# Side-chain replacements in a minibinder against a MarR family regulator

The target is a MarR family transcriptional regulator from Burkholderiaceae.

Target sequence: MTTNDSLSRFHSFMAVYEGCRASALGNALQMTPMAARALSLICAFPGMTLHELSCVLGGSQGQVIGAAFDLQHLGYVEMSEERNDDRRRVLSPIRERMFGFDGYQRLVGNLAADAGITGQLEVLLPLFQDVLTKALEELQGDAQNVQYQAQRRILARVA

Starting binder sequence: MFDFDFEGMSLDEVADKLLSVYRELLSEYESLDDDDPEKKIALQKLEDYLIARKQNLIRYDEQNQ

Here is the predicted structure of the unmutated complex.
Amino acid sequence: MTTNDSLSRFHSFMAVYEGCRASALGNALQMTPMAARALSLICAFPGMTLHELSCVLGGSQGQVIGAAFDLQHLGYVEMSEERNDDRRRVLSPIRERMFGFDGYQRLVGNLAADAGITGQLEVLLPLFQDVLTKALEELQGDAQNVQYQAQRRILARVA
Amino acid sequence: MFDFDFEGMSLDEVADKLLSVYRELLSEYESLDDDDPEKKIALQKLEDYLIARKQNLIRYDEQNQ
């Protein structure tokens, strides 16, 4: 199967962007890129469960737990036990620490606004969310796959 | 000093065990005045916990895969 050139380029841009962002954030906060990616996800999706984080961050379960605990020890996130369901640990950013921490994302956002492309991004985001949602539904040919269900729940929160 | 056995535990069970130990050690450390000689001992315990946590999470990954 031949990948569409535009789709392949989009995937490449996003891969490079995420790598650059995670490295820049990790350097700024003196943490690994994985911990930096975890922090970004928790900031974007406050109240996500530890299981949901493990499903979207990648890496092993031990690496995900380690990243979450490193962030908690450094004072960037808190873990709550007040959610009343099977997922007992939820992760929230500590808001006093969140101001200005993702400088690369802010720089890219400012440059995108100066270039006048934010309107195109607003149109593209729900369309791409729909594409990704359908892809996850097709992968749920294993209908009871809890990993894909968690990924779908987080994806629904993007738009 | 810290030897966690996570075999057969879920993600949340591991997190609960690690968090319980961490909170006790941190409370012990924070309860001591900065000039108390026992504070250095409490800090060393916390540092030992962090090292053991890293090593036992690696072992946990090996047991699950």

Every complex described here is a computed model, and every binding outcome is a prediction rather than a measurement.

1. The first candidate combines Leu50Asn and Leu57Pro in the binder's second helix, and computed binding goes down sharply. In the parent sequence, Leu50 rests against target His73, and Leu57 against target Gly62 and Ile65. The candidate cannot be placed reliably on the target. Asparagine is more polar than leucine and proline disrupts helical hydrogen bonding, so either could be responsible.

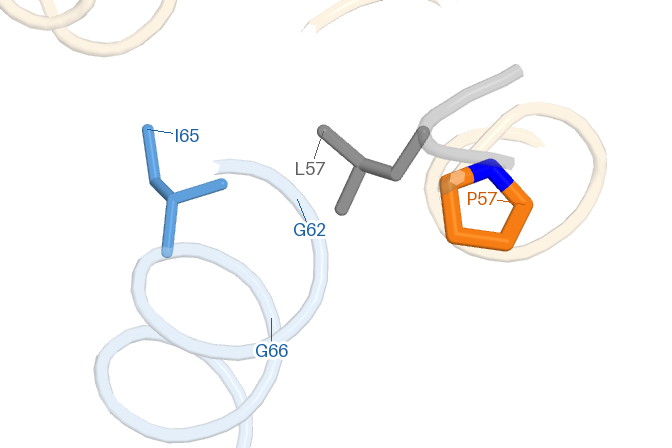
Leu57Pro is shown near target Gly62, Ile65 and Gly66, with the old side chain in gray, the new one in orange and target residues in blue. Dashes in these pictures mark polar contacts in a single prediction; the description keeps to bonds found in a majority of the models.

2. Tyr49Phe, also in the second helix, is predicted to strengthen binding. The tyrosine only grazes target Phe69, whereas phenylalanine packs against it. Binder Tyr22 also reaches Phe69, while binder Ala15 loses touch with it. Removing the hydroxyl plausibly lets the ring settle into a nonpolar cluster. This candidate becomes the parent sequence.

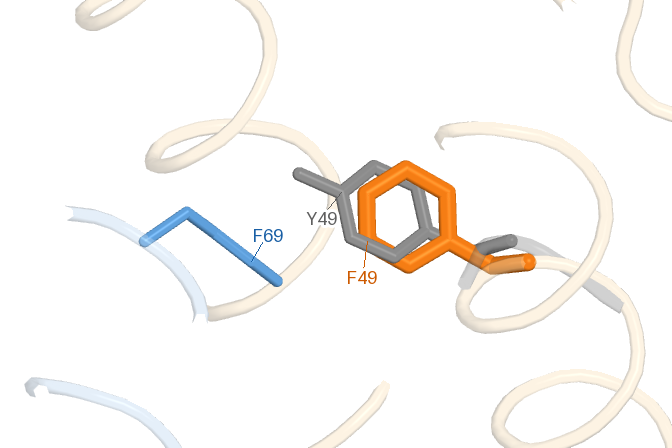
Tyr49Phe is shown with target Phe69.

3. Arg53Phe together with Leu57Trp is expected to hurt badly. Binder Arg53 both lies against target Phe69 and forms a salt bridge with target Asp70, which phenylalanine cannot do. Tryptophan may also be too bulky for the place leucine occupies over target Gly62 and Ile65. No dependable binding arrangement emerges, and the two effects cannot be separated.

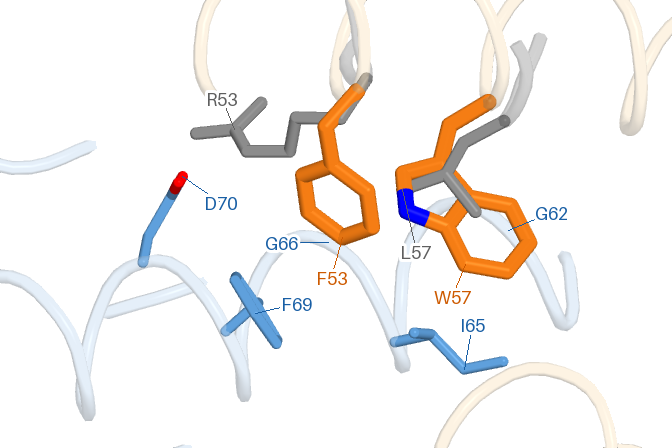
Arg53Phe and Leu57Trp are shown near target Gly62, Ile65, Gly66, Phe69 and Asp70.

4. With Tyr60Val, computed binding falls steeply. The tyrosine, in the binder's second helix, hydrogen-bonds to target Gln61 and leans on target Ile65. The candidate's position on the target is uncertain. Valine has no polar group for the hydrogen bond and is probably too short to reproduce the packing.

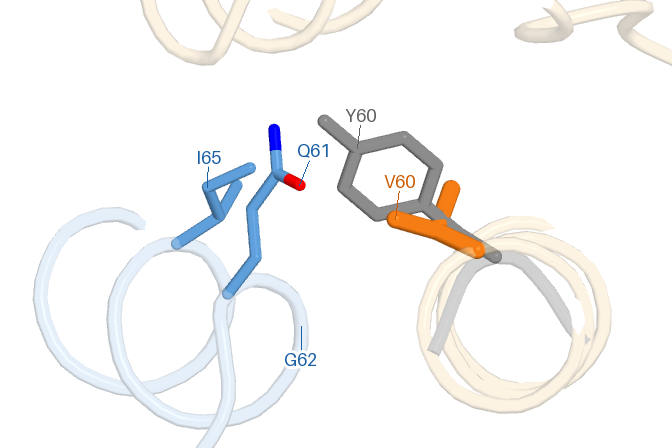
Tyr60Val is shown beside target Gln61, Gly62 and Ile65.

5. Leu57Ser is predicted to be highly damaging. Serine still touches target Gly62 and adds a hydrogen bond to its backbone, but leucine's contact with target Ile65 is gone. Glycine leaves an open patch on a helix that a nonpolar side chain can cover, and the new hydrogen bond apparently does not repay the lost coverage.

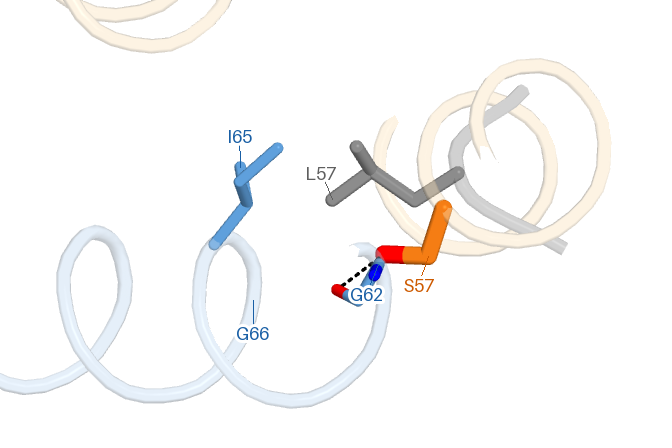
Leu57Ser is shown against target Gly62, Ile65 and Gly66.

6. Asp12Ala, in the binder's first helix, underperforms in silico by a wide margin. The aspartate lies against target Arg88 and hydrogen-bonds to the backbone of target Arg89. With alanine, the model settles on no trustworthy complex. A carboxylate suits this arginine-rich stretch, and its removal probably costs the helix an anchor.

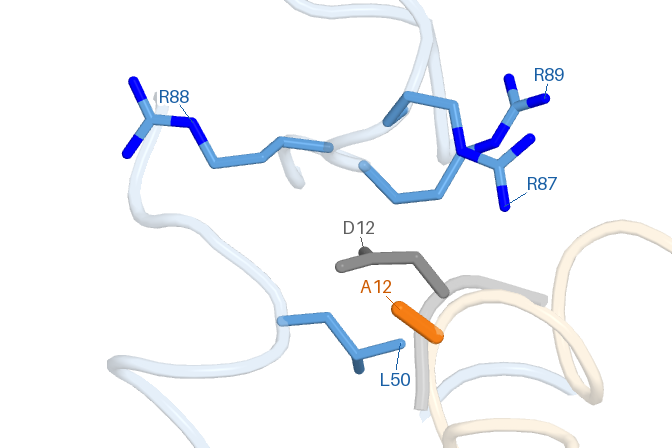
Asp12Ala, laid onto the parent's pose, is shown near target Leu50, Arg87, Arg88 and Arg89.

7. Asp61Glu is predicted to weaken binding greatly. The aspartate, in the binder's second helix, hydrogen-bonds to target Ser60 and to the backbone of target Gly62, where a target helix begins. The glutamate candidate cannot be positioned with confidence. Since the charge is unchanged, the likely problem is geometry: an extra methylene may carry the carboxylate past its partners.

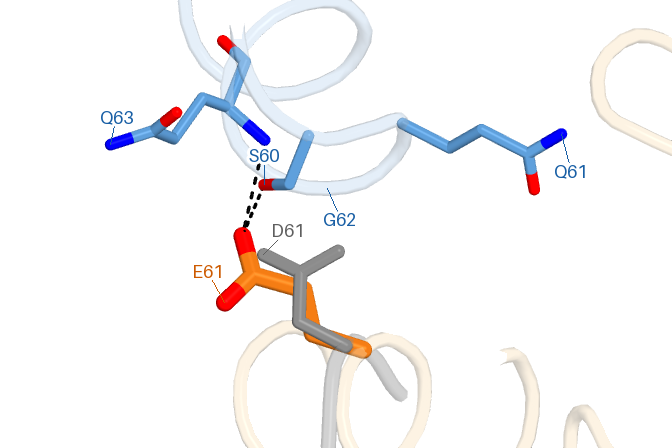
Asp61Glu is shown with target Ser60, Gln61, Gly62 and Gln63.

8. Computed binding drops heavily with Phe49Ile. The binder's phenylalanine meets target Phe69, but isoleucine keeps no lasting contact with the target. Both are hydrophobic, so the ring's reach and flat shape seem to matter more than nonpolar character alone.

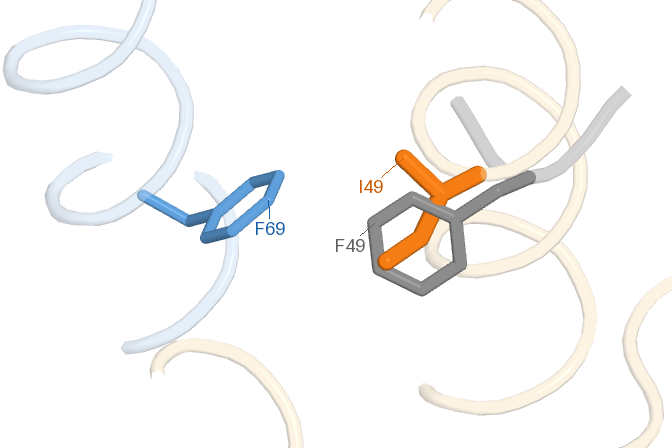
Phe49Ile is shown near target Phe69.

9. Leu26Lys, in the first helix, is expected to help. Neither side chain stays in contact with the target, although binder Asp12 and Asp16 now pack against target Arg89. The effect appears indirect, and the contacts do not reveal its cause. This candidate becomes the parent sequence, carrying both Tyr49Phe and Leu26Lys.

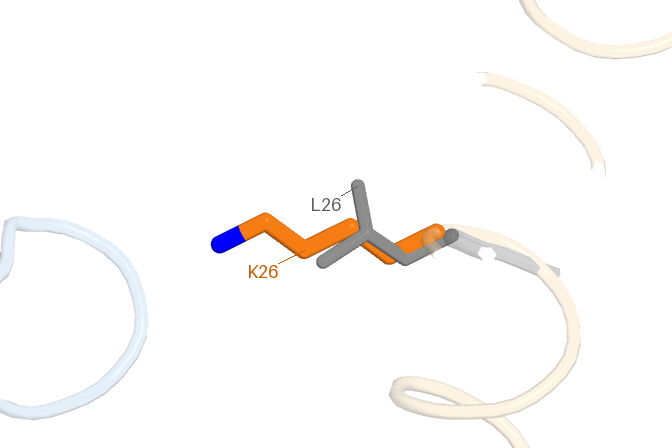
Leu26Lys is shown with no target residue close enough to be drawn.

10. Leu18Ile with Tyr60Arg is predicted to be very damaging. In the binder's first helix, isoleucine preserves leucine's contact with target Phe69. Arginine keeps the hydrogen bond to target Gln61 but gives up target Ile65. Binder Asp12 and Asp16 also stop packing on target Arg89, and the like-charged binder Arg23 lies close to it. Given the valine result, position 60 is the likelier cause, though neither replacement is isolated.

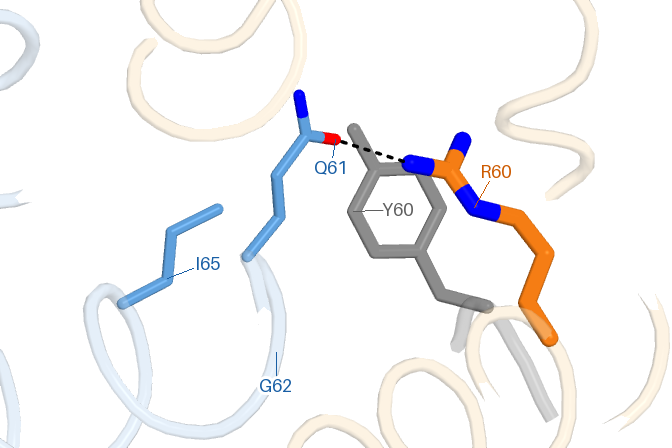
Tyr60Arg is shown beside target Gln61, Gly62 and Ile65.

11. The candidate bearing Leu11Ile and Phe49Ala underperforms in silico. Isoleucine, in the first helix, retains leucine's contacts with target Leu50, Gln61 and Ile65 and adds target His51. Alanine does not reach target Phe69, and binder Tyr22 loses that contact too. The missing ring is a plausible cause, although the contacts do not explain why this pair fares less badly than Phe49Ile.

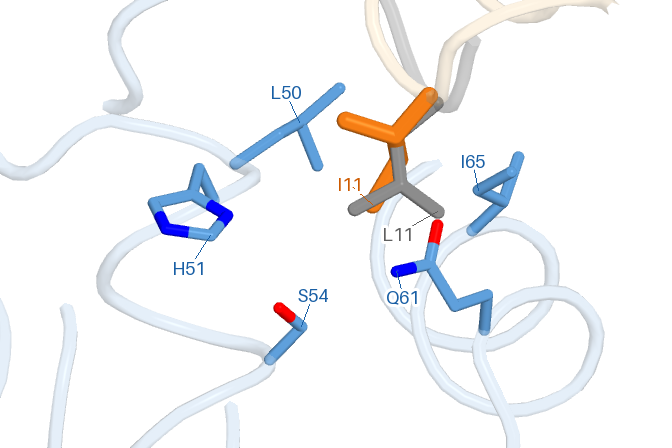
Leu11Ile is shown among target Leu50, His51, Ser54, Gln61 and Ile65.

12. Tyr60Gln is expected to hurt severely. Glutamine merely brushes target Gln61, keeping neither the tyrosine's hydrogen bond nor its contact with target Ile65. Binder Asp12 and Asp16 also lose packing against the target's arginines. Taken with valine and arginine, this suggests that the position needs a broad packing surface and a polar tip together.

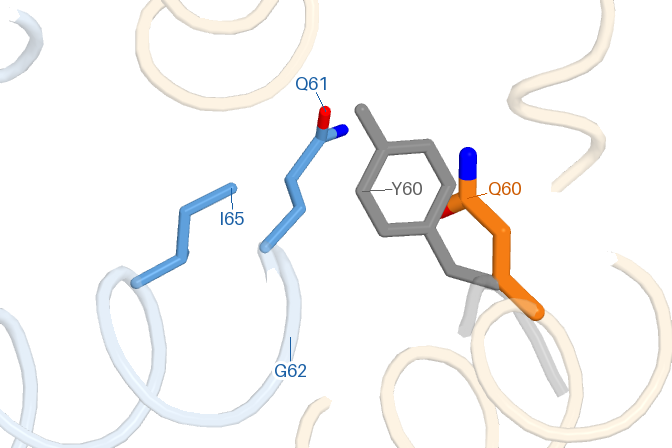
Tyr60Gln is shown beside target Gln61, Gly62 and Ile65.

13. Asp16Glu is predicted to be tolerated, with essentially no change. Glutamate, in the first helix, maintains the salt bridge to target Arg89, though not the aspartate's packing against it. A flexible arginine can presumably adjust to a longer partner, unlike the serine and backbone that meet binder Asp61. The parent sequence keeps aspartate.

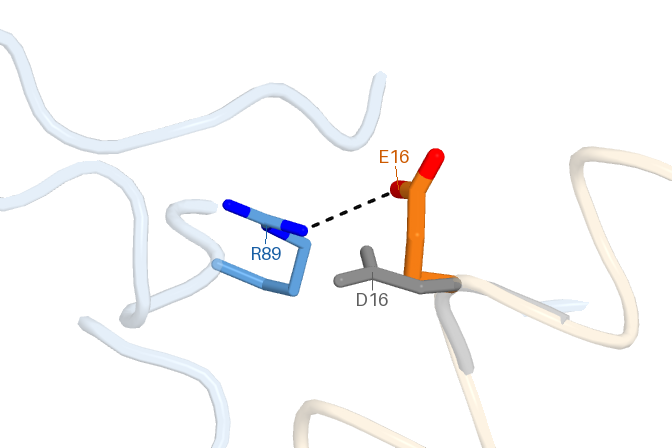
Asp16Glu is shown with target Arg89.

14. Leu11Ile paired with Glu24Ala leaves computed binding about level. Isoleucine touches target Leu50, Gln61 and Ile65 just as leucine does, and binder position 24, also in the first helix, has no persistent target contact in either form. Isoleucine thus seems acceptable, which points further toward Phe49Ala as the liability in candidate 11. Neither replacement is carried forward.

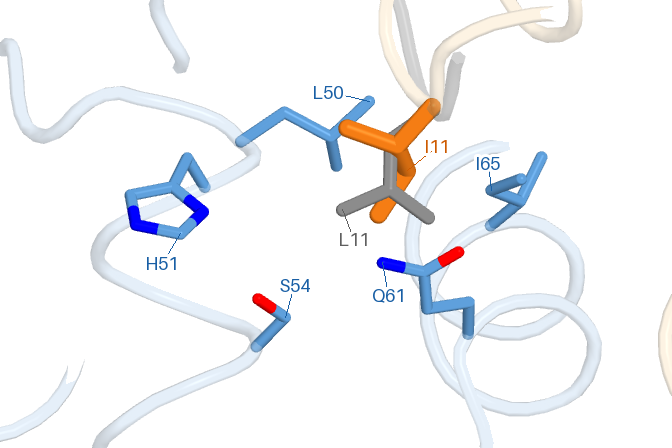
Leu11Ile is shown among target Leu50, His51, Ser54, Gln61 and Ile65.

15. Phe6Tyr with Leu18Gln outperforms the parent sequence in silico. Binder position 6 lies in a loop and makes no sustained target contact with either ring. Glutamine packs against target Phe69 as leucine does, while binder Leu19 shifts from Phe69 to target Gln72. These contacts do not clearly explain the gain, and neither replacement can be credited alone. Both enter the parent sequence.

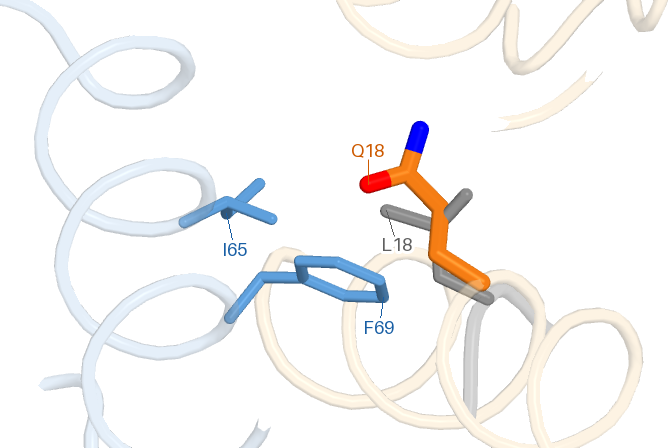
Leu18Gln is shown near target Ile65 and Phe69.

16. Leu11Phe is predicted to weaken binding substantially. The ring keeps leucine's contacts with target Leu50, Gln61 and Ile65 and extends to target His51, Ser54 and Val64. Touching more residues need not mean fitting better, and the ring probably crowds a site suited to leucine or isoleucine.

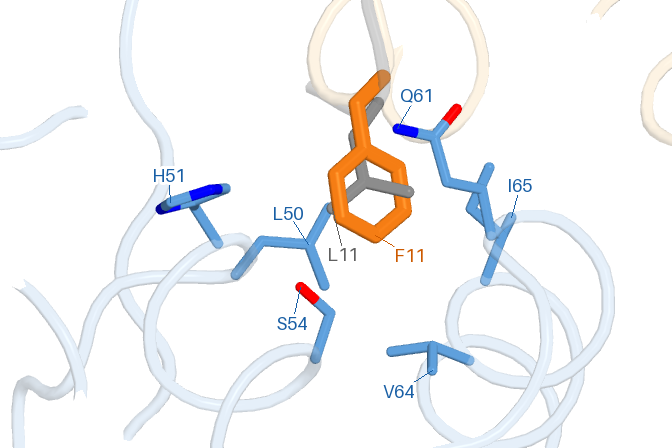
Leu11Phe is shown among target Leu50, His51, Ser54, Gln61, Val64 and Ile65.

17. With Leu11Val and Asp12Glu, computed binding goes down. Valine retains leucine's partners and adds target His51. Glutamate leaves target Arg88 and Arg89 and instead hydrogen-bonds to the backbone of target Leu50 and His51. Losing the arginine contacts would be consistent with Asp12Ala, but valine may also fill its site less well, so the cause remains open.

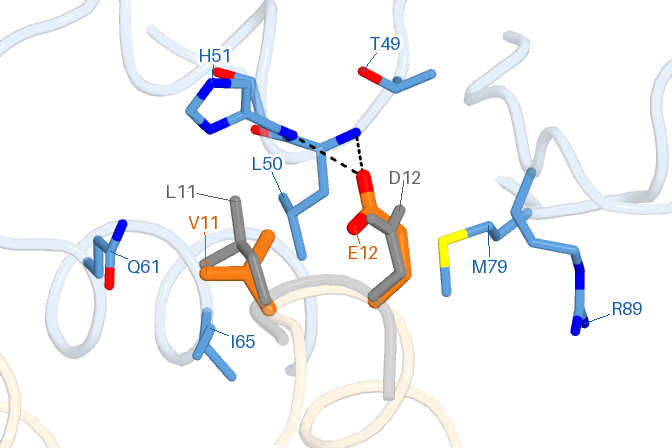
Leu11Val and Asp12Glu are shown near target Leu50, His51, Gln61, Ile65 and Arg89.

The best design overall is candidate 15, which carries Phe6Tyr, Leu18Gln, Leu26Lys and Tyr49Phe. It is predicted to bind far better than the starting design, and its interface is modeled with confidence.

Final binder sequence: MFDFDYEGMSLDEVADKQLSVYRELKSEYESLDDDDPEKKIALQKLEDFLIARKQNLIRYDEQNQ

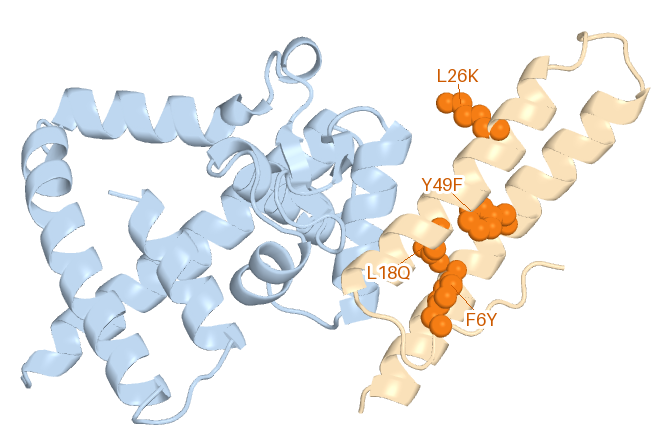
The final complex is shown with the target in pale blue, the binder in pale orange and the side chains that differ from the start as orange spheres.

Against this target, the predictions favor two helices that cover its Ile65 and Phe69, with polar anchors around that nonpolar center. Phe69 is best met by phenylalanine at binder position 49, supported in the model by binder Gln18, Tyr22, Leu50 and Arg53, the last also pairing with target Asp70. Near Ile65, the favored choices are leucine or isoleucine at binder position 11, leucine at 57, and tyrosine at 60, which also hydrogen-bonds to target Gln61.

At the edges, the predictions favor aspartate at binder position 12 beside target Arg88 and Arg89, either acidic residue at 16 opposite Arg89, and aspartate at 61 against target Ser60 and Gly62. They disfavor removing the rings at binder positions 49 and 60, placing phenylalanine at 11, shrinking 57 to serine, removing the carboxylate at 12 and lengthening it at 61. Positions without direct contact also deserve attention, since lysine at binder position 26 improves computed binding.